# Reading side-chain swaps in a minibinder against an SGNH esterase

The target is an SGNH hydrolase-type esterase domain-containing protein from a Bacteroidota bacterium.

Target sequence: MDRKKKVLFIGDSLTEWFQLEKYFPDVGIINEGIAGDTTYGVLERLDGIIENQVDMIFLMIGINDVFNSFQKDDIIENQELIIEQVLTHVNGTKVIVQSLLPVNETMLGSPGYLNKLIRYINQELKSHCDARKLTYLNLFPDFLEGKEMKKEYTTDGGHLSPAGYDLWAEKIRAFIG

The starting binder is a 78-residue minibinder: VEEILKEVRYHIDQLQFILFRLRLRLEAARERERRDGASASAEIARIEAAIREGREQHARAQRRKAELRRLEEELRRQ

Structure prediction before any mutation:
Amino acid sequence: MDRKKKVLFIGDSLTEWFQLEKYFPDVGIINEGIAGDTTYGVLERLDGIIENQVDMIFLMIGINDVFNSFQKDDIIENQELIIEQVLTHVNGTKVIVQSLLPVNETMLGSPGYLNKLIRYINQELKSHCDARKLTYLNLFPDFLEGKEMKKEYTTDGGHLSPAGYDLWAEKIRAFIG
Amino acid sequence: VEEILKEVRYHIDQLQFILFRLRLRLEAARERERRDGASASAEIARIEAAIREGREQHARAQRRKAELRRLEEELRRQ
């Protein structure tokens, strides 16, 4: 019997409520999602959650920063700090940085700027990953219908439905093995 | 303690999301007031009050989370 692969997930409510063990029963899932968390919250606890050796890390964080009206440059800076801290700690671990997902602006009652802002943040995140030769998983377009998150994938415009989680699991399955 | 922490985290997430949606409603109401005059002022006041109440609840939930985290750490040392 070969050693079970250990995969760490770092994020917020989207990650915390992801029933990963159901989708990947043969994988040692370590879910470090915390509902409501921001890039600042992840930075605060990061040392504690990356001290154990794992084979793979999935990172998605920043949407609550947007919801809290944090400045885009601060969000980007914090995402980059998180990535650099992860890279300093890891030895032989594959790190997969995931884009933020779109939102459904119609359901939120948004004037239409949120997905443009998220796309901008994602572009900067991708650039950082490219410069560091890190795997960047661009999930953003997969969740769209037109200019916003497909209604089927969300319960309220910001949180995922079961169908949204099915899609997310489908997109990461190739990486987990 | 872990189950209670999950409930508090859920509450924090919901409060942040509610506050975000209130902020969007406030901006829309302020835009209508600029165009229609005082007809939106009562709505704006109600939204501002809801935001103040939500911020107080959020702060309490964050303090509760911090207290539970400290308790959880203390129990692990036993």

The site on the target mixes helices and loops. It includes polar S13 and H159, a loop running through I34, A35 and G36, and hydrophobic W17, F67 and L108. The binder lays its first helix across this surface, and every swap below is in that helix. All structures and outcomes here are computed predictions about the interface, not measurements.

## 1. Y10R, Q14L and F17K

Together, Y10R, Q14L and F17K are predicted to make the binder far less potent than the starting design. Beforehand, binder Y10 rests on target W17, Q14 grazes W17 and H159, and F17 nestles among target F67, L108, D156, G158 and H159. Afterwards, no reliable pose emerges. Trading two packed rings for charges probably costs hydrophobic contact, though no single swap can be blamed.

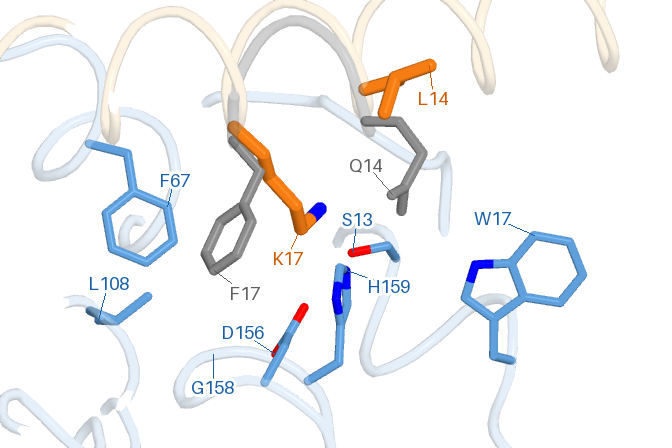
F17K and Q14L near target W17, F67, L108 and H159, with old side chains gray, new ones orange and target residues blue. These views use one predicted model apiece and draw its polar contacts as dashes; the text goes by what most predictions agree on, which may be fewer bonds.

## 2. F17L, F20Y and L24E

The model estimates that F17L, F20Y and L24E leave binding about the same, so the starting design stays. Binder L17 keeps target F67 and L108 but no longer reaches D156, G158 or H159. Binder Y20 gains a hydrogen bond to target S110, and E24 makes one to target Y113. The new polar contacts may offset the lost packing.

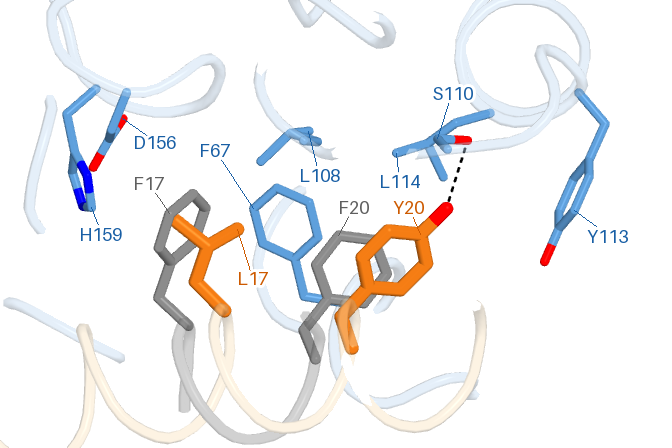
F17L and F20Y beside target F67, L108, S110 and H159.

## 3. F20L

The modeled complex suggests that F20L tightens binding, and it is carried forward. The phenylalanine touches target F67, L108 and L114, while leucine keeps only F67. Elsewhere, binder E27 gains a hydrogen bond to target Y113, and Q16 stops packing against target G36. Perhaps a smaller side chain lets the helix settle more comfortably.

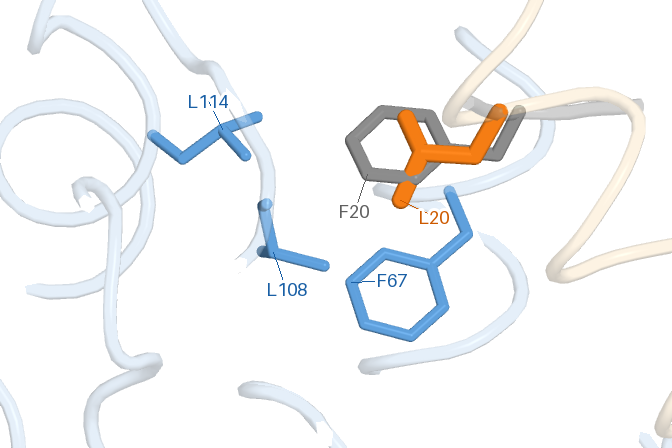
F20L with target F67, L108 and L114.

## 4. D13E, R23D and E27S

With D13E, R23D and E27S, predicted affinity falls sharply from the best design so far. All three original residues make hydrogen bonds: D13 to target S13 and H159, R23 to the backbone of target F67, and E27 to target Y113. The variant has no dependable pose. Glutamate keeps the charge at 13 but may overshoot its partners, although the other swaps cloud that reading.

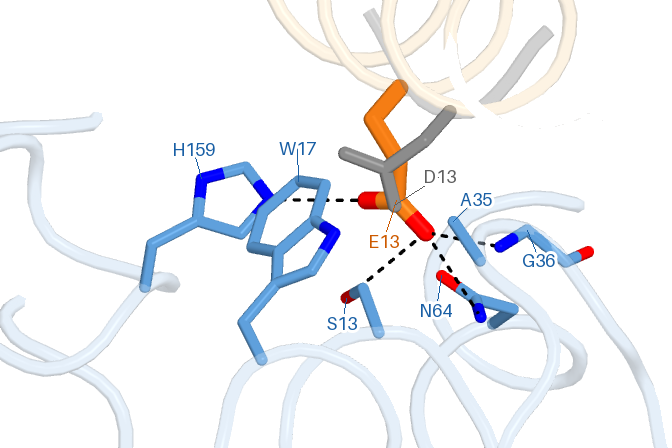
D13E near target S13, A35 and H159.

## 5. K6R

Under K6R, the modeled interface becomes neither clearly stronger nor weaker, and the swap is not kept. Binder K6 has no lasting target contact, and arginine only brushes target E16. The charges are complementary, but apparently meet too loosely to matter.

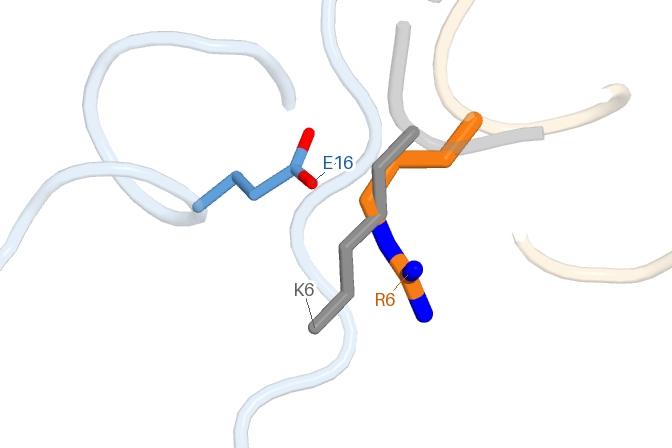
K6R and target E16.

## 6. D13I

The predicted binding outlook for D13I is strongly negative. Binder D13 hydrogen-bonds to target S13 and H159 while sitting against A35, and with isoleucine the model cannot place the binder convincingly. A hydrocarbon side chain cannot accept those bonds, which suggests that this spot needs a polar partner.

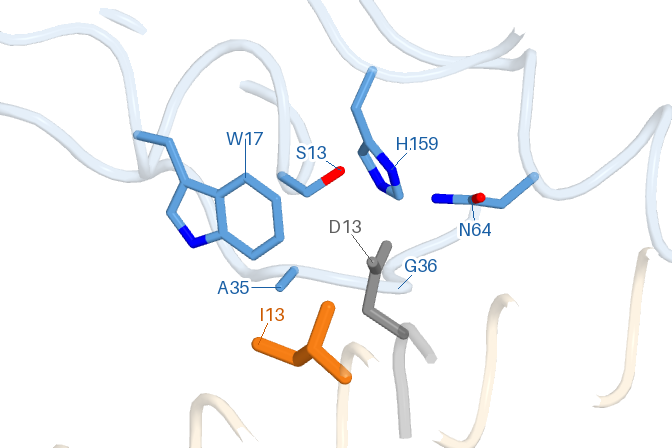
D13I among target S13, A35, G36 and H159.

## 7. L20Q

L20Q is predicted to make the binder more potent, giving a new best design so far. Glutamine keeps leucine's contact with target F67, and its amide adds hydrogen bonds to target N64 and N68. Binder R25 also bonds to the backbone of target L108, and L24 trades target L108 for P111. These gains seem to outweigh the hydrogen bonds lost from binder D13 to target S13 and from R23 to target F67.

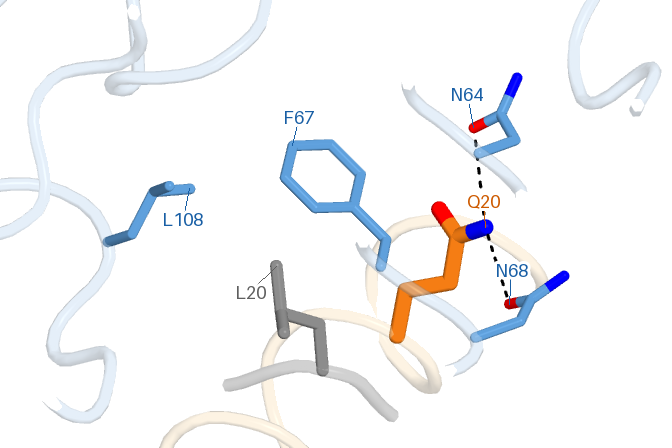
L20Q beside target N64, F67 and N68.

## 8. L24F

The model estimates that L24F greatly diminishes binding. Binder L24 lies against target F67, S110, P111 and L114, whereas phenylalanine gives up F67 and P111 and picks up L108. Binder Q20 loses both hydrogen bonds, and R25 loses its backbone bond. The damage may therefore come through the neighbors.

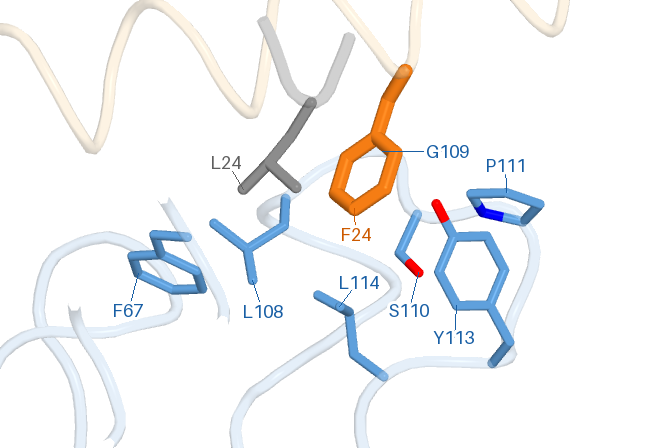
L24F against target F67, L108, S110, P111 and L114.

## 9. F17K, L24Y and R25F

The modeled complex suggests that F17K, L24Y and R25F loosen binding drastically, with no trustworthy pose left. Lysine replaces the ring packed on target F67 and L108, tyrosine adds bulk by target S110 and P111, and phenylalanine cannot make R25's side-chain bond to the target backbone. F17K is shared with candidate 1, making it a suspect, but neither candidate isolates it.

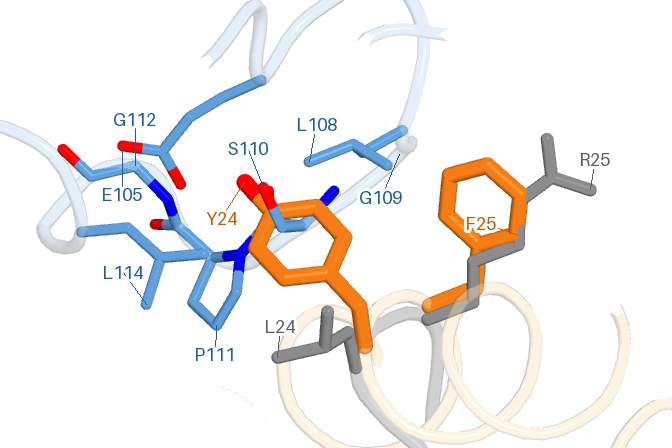
L24Y and R25F, overlaid on the earlier design's pose, near target L108, G109, S110 and P111.

## 10. Q16Y

With Q16Y, predicted affinity falls. Binder Q16 hydrogen-bonds to the backbone of target G36, while tyrosine merely leans on that glycine. Binder D13 gains contact with target W17, but the extra packing seems a poor exchange for a well-placed amide.

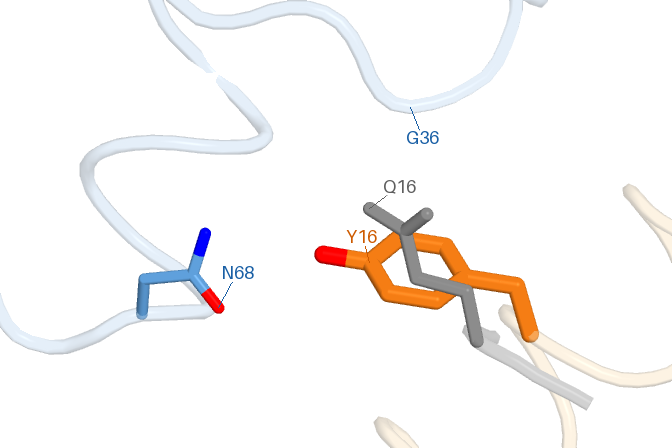
Q16Y beside target G36 and N68.

## 11. Q20L, R23Q and A28W

Under Q20L, R23Q and A28W, the modeled interface becomes weaker. Binder L20 packs against target F67 and L108 but cannot bond to N64 and N68, and position 23 loses its faint touch on N68. Binder W28 keeps alanine's contact with target P111 and bonds to the G109 backbone. Meanwhile, binder L24 leaves target P111 and L114 for L108 and Y113, and R25 loses its backbone bond. The cost cannot be assigned to one swap.

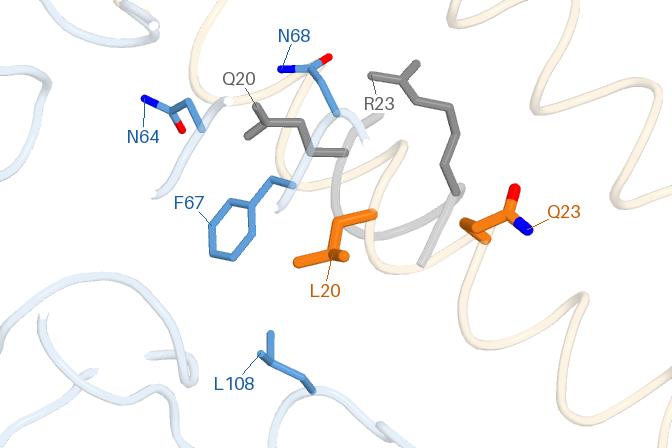
Q20L and R23Q with target N64, F67, N68 and L108.

## 12. L24W

The predicted binding outlook for L24W is roughly neutral, so leucine stays. Tryptophan retains all of leucine's target partners and adds L108, but binder Q16 loses its bond to target G36, and Q20 loses target N64 and F67. The gains and losses may cancel. Since tryptophan is larger than phenylalanine, size alone cannot explain candidate 8.

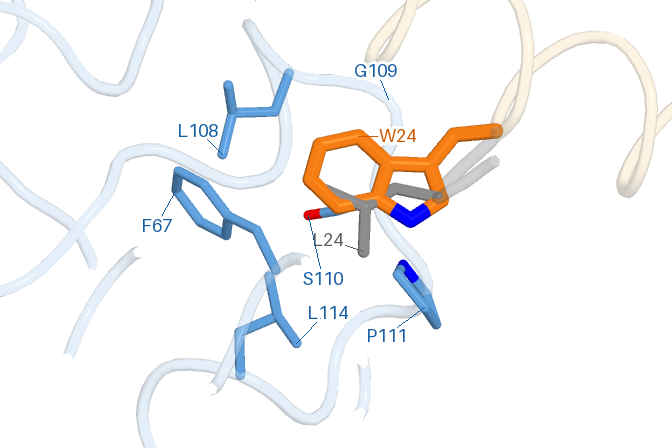
L24W against target F67, L108, S110, P111 and L114.

## 13. F17E

F17E is predicted to make the binder far less potent. The ring of binder F17 sits among target F67, L108, D156 and H159, and glutamate yields no credible pose. A carboxylate there would probably be stripped of water by the hydrophobic neighbors and repelled by target D156.

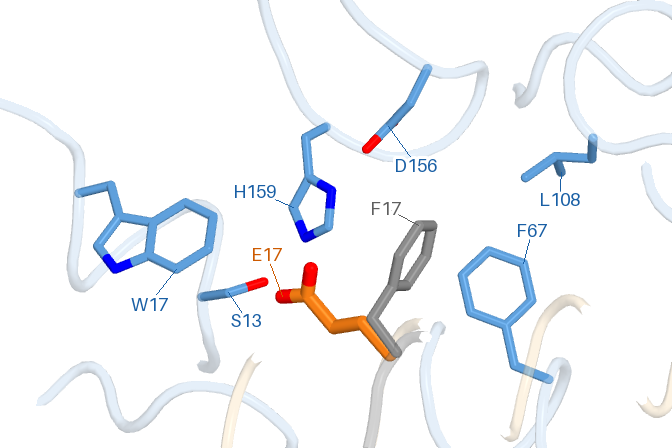
F17E, overlaid on the earlier design's pose, among target F67, L108, D156 and H159.

## 14. Y10I

The model estimates that Y10I hardly changes binding, and the swap is not kept. Tyrosine rests on target W17, while isoleucine makes no persistent contact. That ring contact apparently contributes little.

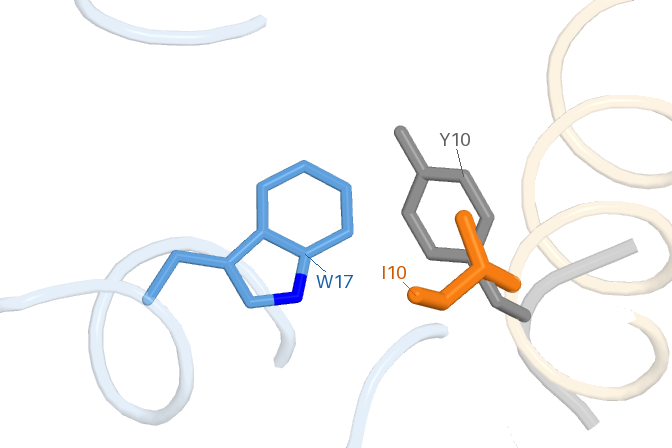
Y10I and target W17.

## 15. L24I, R25A and E31A

The modeled complex suggests that L24I, R25A and E31A loosen binding considerably. Binder I24 touches target L108, G109 and S110, giving up F67, P111 and L114. Alanine at 25 loses arginine's hold on the target loop, and position 31 has no steady contact either way. The binder shifts, gaining some contacts at R9 and D13 but breaking both Q20 hydrogen bonds and R9's salt bridge to target E16. Weaker support at 24 and 25 is a plausible cause.

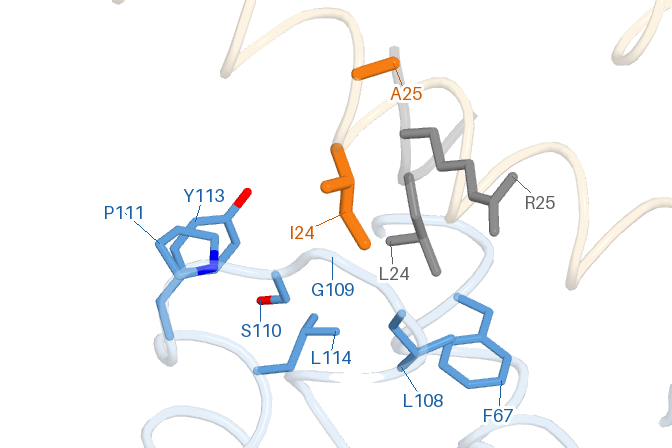
L24I and R25A near target F67, L108, G109, S110 and P111.

## 16. K6R, R9Y and Q20L

With K6R, R9Y and Q20L, predicted affinity rises sharply, and all three are carried forward. Binder Y9 gives up the salt bridge to target E16 and lies on I34 and A35, while R6 skims E16. Binder L20 exchanges glutamine's hydrogen bonds for packing on target L108 alongside F67.

The pose shifts: binder D13 regains its bond to target S13 and packs on G36, and Q16 meets target N68. Binder L24 lets go of target P111 and L114, and R25 loses its backbone bond. K6R alone was neutral and Q20L reverses an earlier gain, so R9Y is a tempting explanation, but it is never tested alone.

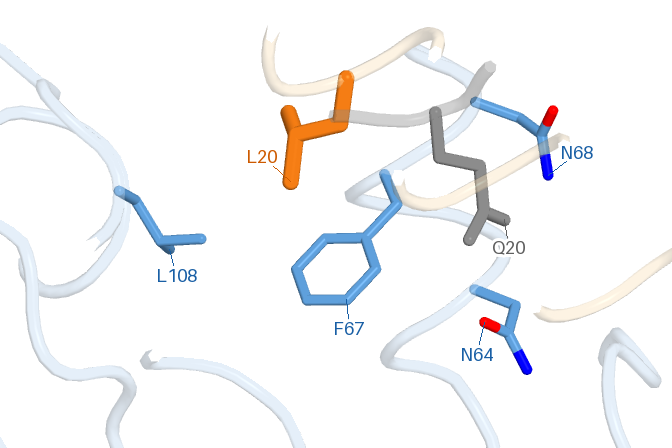
Q20L beside target N64, F67, N68 and L108.

## 17. Y9M, D13L and Q16S

Under Y9M, D13L and Q16S, the modeled interface becomes much weaker, and no convincing pose survives. Methionine replaces the ring on target I34 and A35, leucine cannot make D13's bonds to target S13, H159 and the G36 backbone, and serine may be too short to reach G36. Losing aspartate fits candidate 6, though the other swaps may contribute.

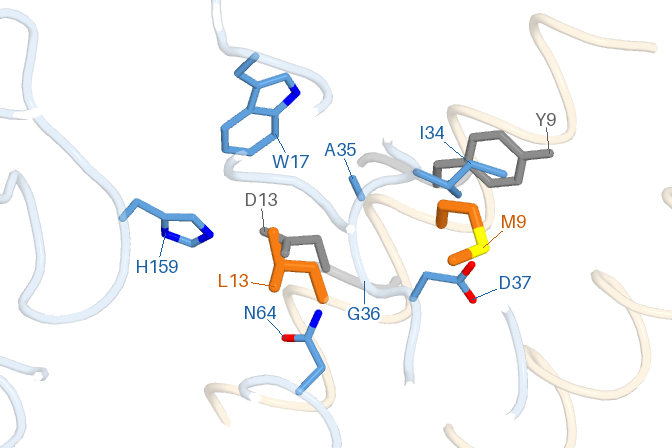
D13L and Y9M near target I34, A35, G36 and H159.

## What this target wants from a binder

Candidate 16 is the best overall. It differs from the start by K6R, R9Y and F20L, and is predicted to bind far better, with a confidently modeled interface.

Final sequence: VEEILREVYYHIDQLQFILLRLRLRLEAARERERRDGASASAEIARIEAAIREGREQHARAQRRKAELRRLEEELRRQ

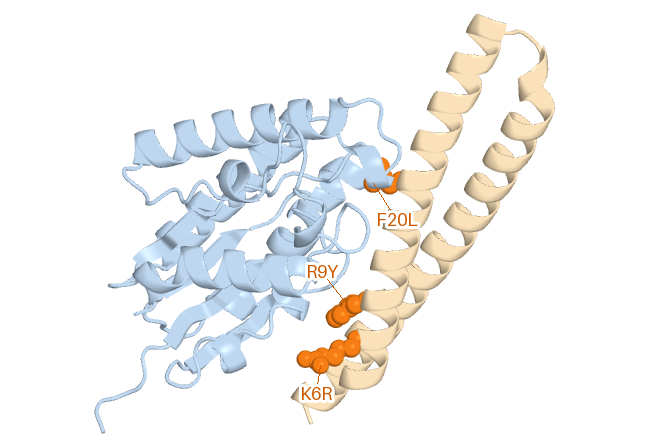
The whole final complex, with the target pale blue, the binder pale orange and side chains that differ from the start as orange spheres.

The predictions favor two anchors on the binder: aspartate at 13, bonded to target S13 and H159, and a hydrophobic residue at 17, against target F67 and L108. Phenylalanine fills that role, and leucine is tolerated in one combination. Around them, the predictions favor glutamine at 16 for the target's G36 backbone and, within the best combination, tyrosine at 9 over target I34 and A35.

At binder position 20, leucine or glutamine is preferred to phenylalanine, with the choice apparently depending on the other swaps and the pose. Leucine suits position 24, where tryptophan is tolerated. Binder R23 and E27 add hydrogen bonds to target S69 and Y113, though neither is tested alone, and positions 6 and 10 look forgiving.

The predictions argue against replacing D13, putting a charge at 17, tyrosine at 16 or phenylalanine at 24, and against any new contact that costs the neighbors their hydrogen bonds without enough in return.